# Substitutions in a minibinder against a Solanoideae zinc-binding domain protein

The target is a reverse transcriptase zinc-binding domain-containing protein from Solanoideae, possibly a single domain of it. Its site is mostly helical, with aromatic and aliphatic side chains bordered by charged ones.

Target sequence: MISNTARPKAVFIMWLQLQLQDKLLTKDRLLKWESKVEPQCMLCQNEDETRDHLFVKCAYTRRLWVGLATWMQMSYDIGGNWQHHLAWVLKNAKEKTIRAQIFKIVYAEAVYALWIERNQRVFEQRTNGVDRIIRTIAFICNVRASSKTSPLVQSWLV

Starting 66-residue binder: DEEEEAIDKFLELLEKFEDALEKNKVDKAEKILREMREYAKKKGYRILVLLADLLFVLFIVYYKDD

Structure prediction before any mutation:
Amino acid sequence: MISNTARPKAVFIMWLQLQLQDKLLTKDRLLKWESKVEPQCMLCQNEDETRDHLFVKCAYTRRLWVGLATWMQMSYDIGGNWQHHLAWVLKNAKEKTIRAQIFKIVYAEAVYALWIERNQRVFEQRTNGVDRIIRTIAFICNVRASSKTSPLVQSWLV
Amino acid sequence: DEEEEAIDKFLELLEKFEDALEKNKVDKAEKILREMREYAKKKGYRILVLLADLLFVLFIVYYKDD
Repeated sequence: MISNTARPKAVFIMWLQLQLQDKLLTKDRLLKWESKVEPQCMLCQNEDETRDHLFVKCAYTRRLWVGLATWMQMSYDIGGNWQHHLAWVLKNAKEKTIRAQIFKIVYAEAVYALWIERNQRVFEQRTNGVDRIIRTIAFICNVRASSKTSPLVQSWLV
Repeated sequence: DEEEEAIDKFLELLEKFEDALEKNKVDKAEKILREMREYAKKKGYRILVLLADLLFVLFIVYYKDD
């Protein structure tokens, strides 16, 4: 059984390679995005898509962070800005605890999911609700759980 | 045109970033990522700025322990 915590950097590199090879970051898609796609956020359709909006202020994204934080039994400041979000990420990722190891996996999977979802809405006209994304991430964490992390992740299923 | 050239340059930097990470050259990867972020901000292209910031967050989560 291979520990998921021993491979998070490999998962990031593999994800990046897939983006480059799977043509999700193709020149044609980026050109279309910059010149022909409305600046409105495709996740909530209420405000322009900026870093601060996509990661923090978007109603869809806030539901994602609150849902994942609740599942992990952590707090999340809904009213925060980008700096509060980044501080929250660093605080929970830096500690040398089993919880921090799981947090790194969950956070990265959430970021991957947000990127993929917005791309699917732009280019493939397919959508997923935030609750489905949360359940998928929880499933991934359970499948990838190590002997050290599995008891904690399983304790969150209630 | 200018937009096409900016995207070409950003994708070139992105490939170098991936290569540096694969070779475990973390300091080089960080330098390339800073260059990507500065270039994207200078050009003002929304998607490039967004992508560079996404990569920054993931990089600090996995590679920075301070």

Binder helix 1 runs past target Phe12, Leu16 and Lys27, while helix 3 reaches from target Glu34 across Trp115 to Lys104. All structures and effects on binding here are computed estimates, not measurements. Each step modifies the parent sequence, meaning the best design so far, and is discarded unless it improves on it.

## Step 1: Leu50 to Tyr, Ile60 to Val, Val61 to Glu

Binder Leu50 rests on target Glu49, Leu54 and Trp115, Ile60 on target Leu90, and Val61 on target Lys104 and Tyr107. These substitutions sharply reduce predicted affinity. No reliable pose emerges, perhaps because Glu61 brings charge to a packed position or Tyr50 is too bulky.

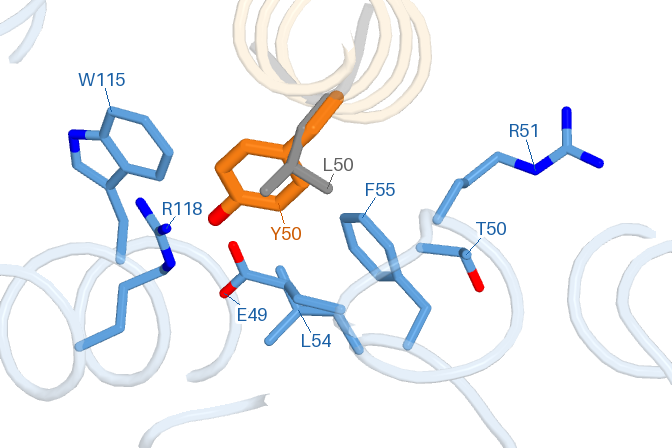
Leu50 to Tyr, overlaid on the parent pose near target Leu54 and Trp115, with the old side chain gray, the new orange and target residues blue. Here and below, any dashes link polar atoms that lie close in one sampled model; the description keeps to bonds found in a majority of the models.

## Step 2: Leu50 to Phe, Leu55 to Trp, Tyr63 to Asp

Binder Leu50 touches target Trp115, while Leu55 and Tyr63 share target Phe12. The computed outcome, relative to the parent sequence, is a large loss. The binder cannot be placed with confidence, and either crowding by the new rings or removal of the tyrosine could be responsible.

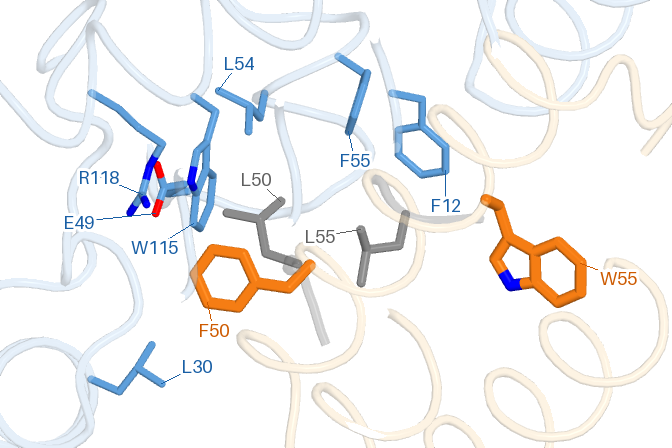
Leu50 to Phe and Leu55 to Trp, overlaid on the parent pose near target Phe12 and Trp115.

## Step 3: Ile47 to Val, Leu58 to Glu, Tyr62 to Leu

Binder Ile47 sits among target Leu30, Trp33, Glu34 and Trp115; Leu58 and Tyr62 both meet target Phe12 and Ala108. Modelling suggests much poorer binding. The complex is left undefined, and burying a carboxylate at position 58 is one plausible cause.

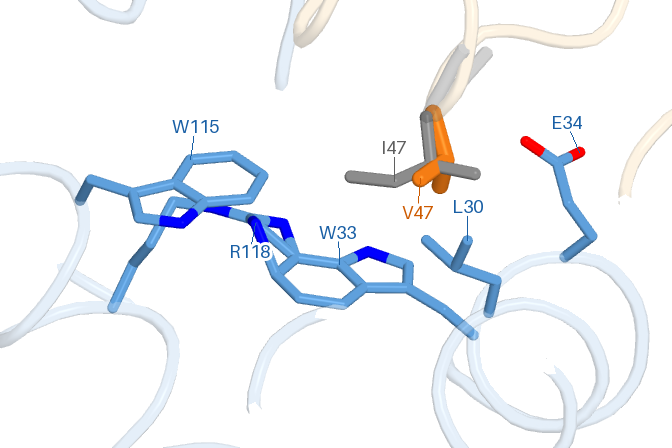
Ile47 to Val, overlaid on the parent pose near target Trp33 and Trp115.

## Step 4: Arg46 to Pro, Tyr63 to Met

Binder Arg46 forms a salt bridge with target Glu49 and, through its backbone, a hydrogen bond to target Glu34. Binder Tyr63 covers target Lys9 and Phe12. The pair greatly lowers expected affinity. There is no dependable pose to inspect, although proline's lack of an amide hydrogen could disrupt the backbone bond.

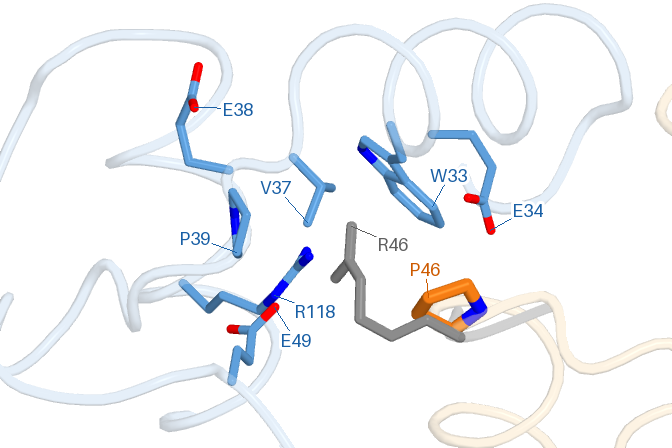
Arg46 to Pro beside target Glu34 and Glu49.

## Step 5: Ile7 to Val, Leu14 to Val, Leu58 to Phe

Binder Ile7 touches target Lys27, Leu30 and Leu31, Leu14 touches target Leu16 and Leu20, and Leu58 lies among target Phe12, Ala108, Val111 and Tyr112. The predicted result is a loss. Val7 keeps its partners, but Val14 loses both and Phe58 leaves target Tyr112, suggesting looser packing on both helices.

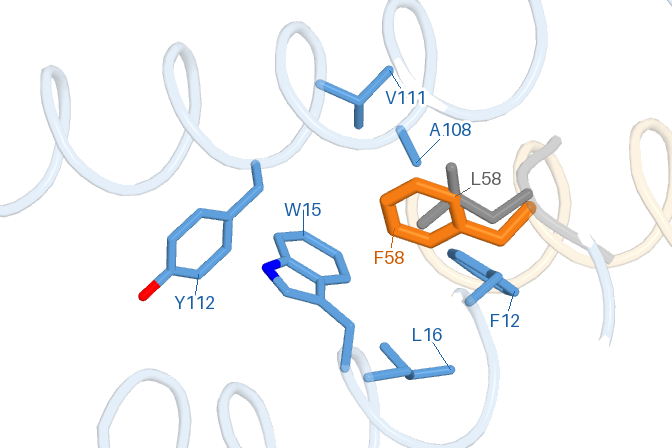
Leu58 to Phe among target Phe12, Ala108 and Tyr112.

## Step 6: Ile7 to Leu, Asp53 to Gly

Binder Ile7 lies against target Leu30 and Leu31, and Asp53 against target Arg51. The calculation points to poorer binding. Leu7 retains the same neighbours, whereas Gly53 only grazes the arginine. Glycine may both remove a favorable charge and destabilize helix 3.

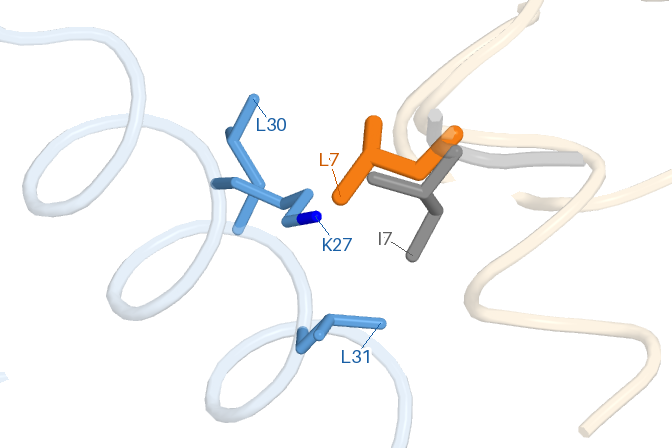
Ile7 to Leu against target Lys27, Leu30 and Leu31.

## Step 7: Glu18 to Trp, Ile47 to Phe, Tyr62 to Leu, Tyr63 to Asp

Binder Glu18 hydrogen-bonds to target Gln17, Ile47 meets target Trp33, and both tyrosines touch target Phe12. These substitutions reduce modelled affinity. Phe47 additionally reaches target Val37 and Arg118, but Trp18 forfeits the hydrogen bond, Leu62 leaves target Pro8 and Ala108, and Asp63 finds no lasting partner. These losses probably outweigh the additions.

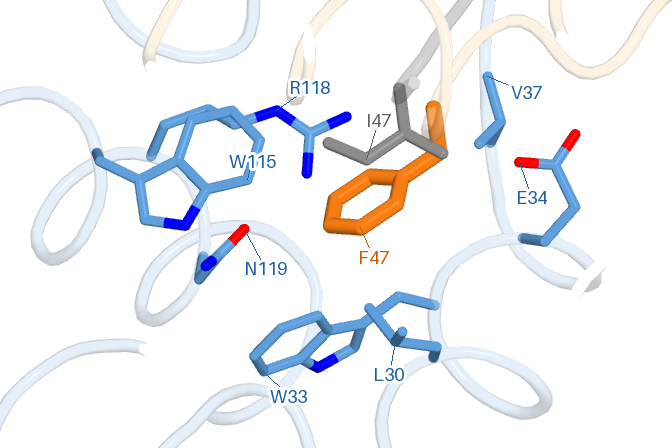
Ile47 to Phe among target Trp33, Val37 and Arg118.

## Step 8: Phe17 to Trp, Glu18 to Gln, Val61 to Thr, Tyr62 to Leu

Binder Phe17 and Glu18 share target Leu16, while Val61 and Tyr62 meet target Tyr107 and Ala108, respectively. Against the parent sequence, the prediction is a heavy loss. The pose becomes uncertain. As in step 1, polarity at position 61 is a suspect, though only one of several.

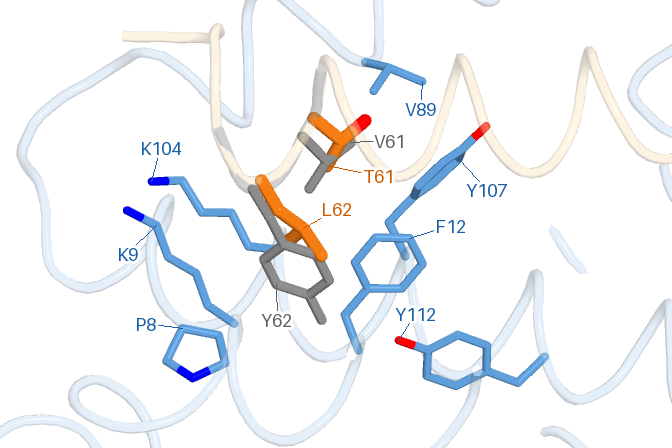
Tyr62 to Leu and Val61 to Thr, overlaid on the parent pose near target Phe12 and Tyr107.

## Step 9: Glu3 to Asn, Arg46 to Trp, Ile47 to Met

Binder Glu3 lies near the like charge of target Glu34, which accepts backbone hydrogen bonds from binder Arg46 and Ile47. Modelling suggests essentially unchanged binding. Asn3 now hydrogen-bonds to that glutamate, Trp46 spreads over target Val37 to Pro39, and Met47 reaches target Phe123. These gains may offset the loss of both backbone bonds and the arginine's salt bridge.

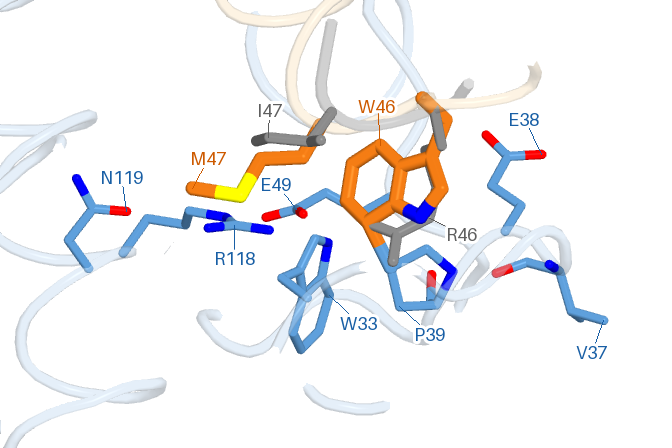
Arg46 to Trp and Ile47 to Met near target Trp33, Pro39 and Arg118.

## Step 10: Asp8 to Gly, Leu21 to Phe, Val57 to Phe, Leu58 to Val

Binder Asp8 pairs with target Lys27, Leu21 and Leu58 touch target Phe12, and Val57 meets target Trp82 and Tyr107. The substitutions cut predicted affinity severely. No trustworthy arrangement is found. The rings may crowd the interface, and glycine and valine are weaker helix formers than the residues they replace.

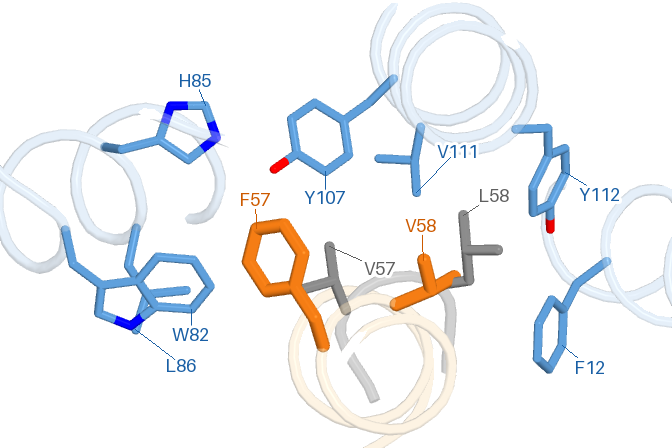
Leu58 to Val and Val57 to Phe near target Phe12, Trp82 and Tyr107.

## Step 11: Glu3 to Leu, Leu11 to Ile, Tyr45 to Gly, Leu50 to Phe

Binder Glu3 and loop residue Tyr45 touch target Glu34, Leu11 touches target Leu30, and Leu50 touches target Glu49. The computed outcome is a loss. Leu3 and Ile11 keep their partners, Gly45 bonds to target Glu34 through its backbone, and Phe50 exchanges target Glu49 for Phe55. Binder Ile47 loses target Trp115, possibly displaced by the new ring.

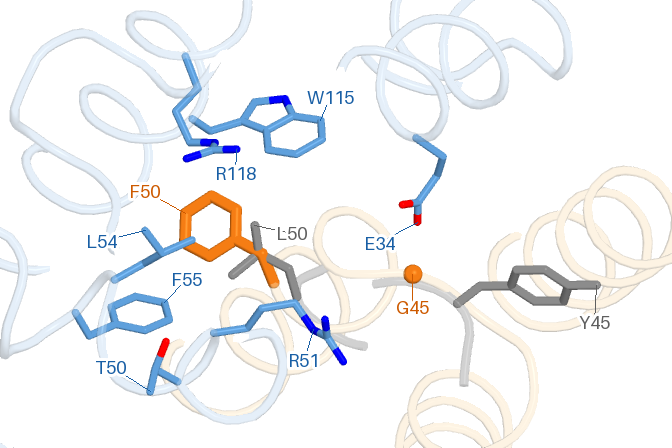
Leu50 to Phe and Tyr45 to Gly near target Glu34, Phe55 and Trp115.

## Step 12: Ile47 to Thr, Val57 to Leu

Binder Ile47 contacts target Leu30, Trp33, Glu34 and Trp115, and Val57 contacts target Trp82 and Tyr107. The prediction is for better binding, and both substitutions enter the parent sequence. Thr47 keeps the backbone bond to target Glu34 and adds a hydrogen bond to target Arg118. Leu57 spans target Phe55 and Trp82, while binder Ile60 and Val61 gain target Val89. The new bond, the wider packing or both could be responsible.

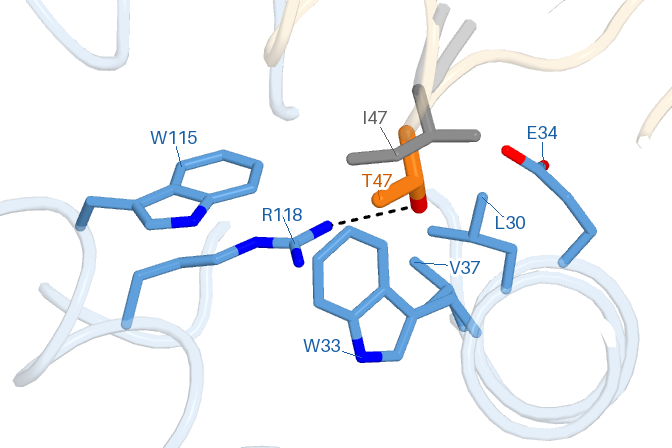
Ile47 to Thr beside target Trp33, Glu34 and Arg118.

## Step 13: Asp8 to Asn, Glu18 to Met

Binder Asp8 forms a salt bridge with target Lys27, and Glu18 a hydrogen bond with target Gln17. The substitutions are about neutral for predicted affinity. Both bonds disappear, while Met18 still lies along target Leu16, Gln17 and Leu20, implying that these polar links are dispensable.

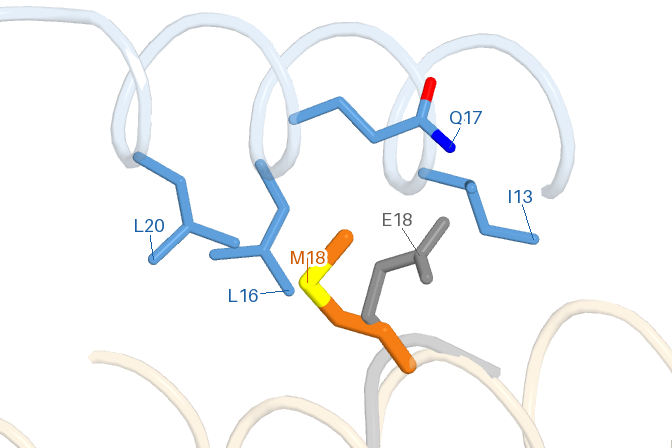
Glu18 to Met along target Leu16, Gln17 and Leu20.

## Step 14: Leu11 to Gln, Leu21 to Tyr, Leu57 to Trp, Leu58 to Thr

These binder leucines touch, respectively, target Leu30, Phe12, Trp82 and Val111. The expected outcome is a large loss. With no credible pose, one can only infer that added polarity or bulk suits these nonpolar patches badly.

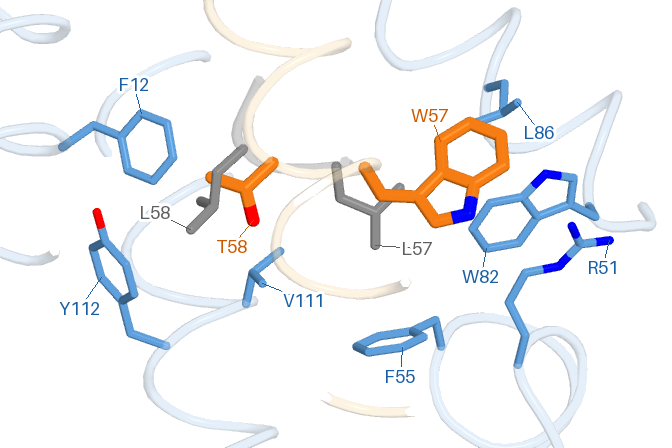
Leu58 to Thr and Leu57 to Trp, overlaid on the parent pose near target Trp82 and Val111.

## Step 15: Leu50 to Pro, Tyr62 to Trp

Binder Leu50 meets target Glu49, Arg51, Leu54 and Trp115; Tyr62 meets target Pro8, Lys9, Phe12 and Ala108. Modelling indicates poorer binding. Trp62 reaches target Val11 and Lys104, but Pro50 retains only target Trp115 and may distort helix 3.

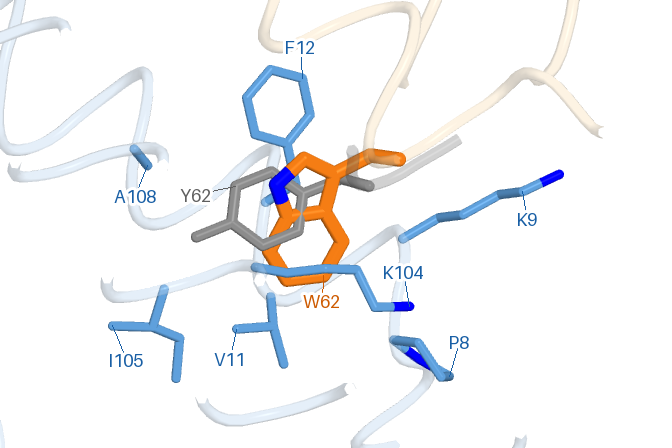
Tyr62 to Trp among target Pro8, Val11 and Phe12.

## Step 16: Glu15 to Arg, Leu54 to Met, Asp65 to Ser

Binder Glu15 touches target Leu20, binder Leu54 sits among target Trp15, Phe55, Val111 and Trp115, and Asp65 brushes target Lys94. The substitutions enhance predicted affinity, and all are carried forward. Arg15 has no stable partner, Met54 trades target Trp15 for Tyr112, and Ser65 settles on target Ala93. Flexible methionine may fit this aromatic pocket better, though its contribution is not isolated.

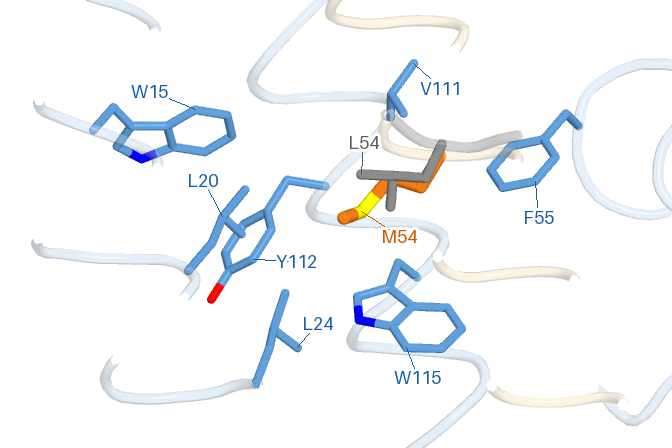
Leu54 to Met among target Phe55, Tyr112 and Trp115.

## Step 17: Glu3 to Leu, Leu21 to Val, Leu58 to Ala, Tyr62 to Phe

Binder Glu3 lies close to target Glu34, while Leu21, Leu58 and Tyr62 surround target Phe12. The computed outcome is a gain, making this the parent sequence. Leu3 contacts the glutamate without repulsion, and Val21 keeps its partners. Ala58 touches target Trp15 and Ala108, and Phe62 adds target Val11, Lys104 and Ile105. Alanine may let the neighbouring ring seat more closely. Leu3 also appears in the losing step 11, so it does not guarantee improvement.

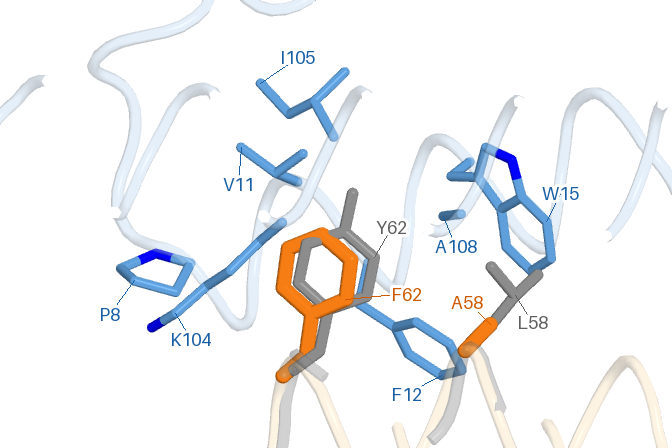
Tyr62 to Phe and Leu58 to Ala near target Phe12, Ile105 and Ala108.

## Step 18: Leu11 to Trp, Thr47 to Asn

Binder Leu11 touches target Lys27 and Leu30; Thr47 rests on target Trp33 and hydrogen-bonds to target Arg118. The calculation suggests weaker binding. Trp11 reaches further, to target Leu20 and Leu25, but binder Glu4 loses its salt bridge with target Lys27. Asn47 keeps the bond to the arginine yet leaves target Trp33. Either disturbance could explain the decline.

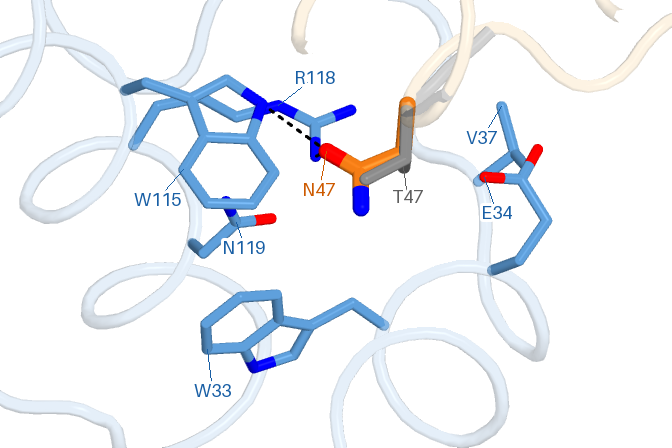
Thr47 to Asn beside target Trp33, Trp115 and Arg118.

## What the predictions favor

The best design is that of step 17, which retains the substitutions of steps 12 and 16. Its interface is confidently modelled, and it is predicted to bind far better than the starting binder.

Final sequence: DELEEAIDKFLELLRKFEDAVEKNKVDKAEKILREMREYAKKKGYRTLVLLADMLFLAFIVFYKSD

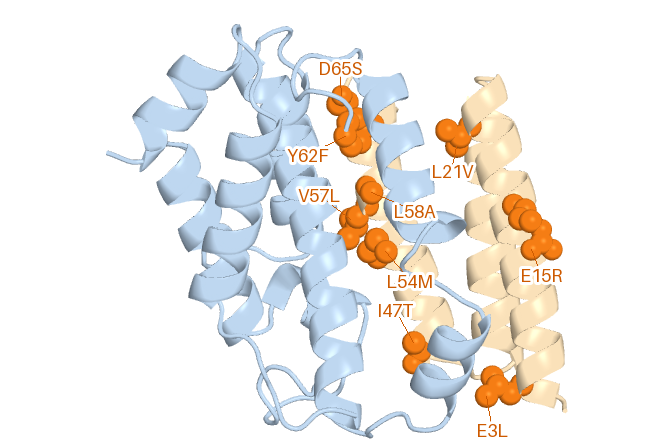
The final complex, with the target pale blue, the binder pale orange and side chains that differ from the start as orange spheres.

Because substitutions always come in groups, preferences at single positions remain inferences. Binder helix 3 carries most of the interface. At its start, the predictions favor backbone hydrogen bonds to target Glu34 and a threonine at 47 that both touches target Trp33 and bonds to target Arg118. Further along, they favor nonpolar binder side chains of fitted size: Leu50, Met54, Leu57, Ala58, Val61 and Phe62, with Tyr63 covering target Phe12.

Helix 1 adds a nonpolar strip of Leu3, Ile7, Leu11, Leu14, Phe17 and Val21, and tolerates losing the charges at 8 and 18. The predictions disfavor designs with polar residues at binder positions 58 or 61, aromatic rings at 21, 50 or 57, leucine at 62, or proline or glycine introduced into the contacting helices.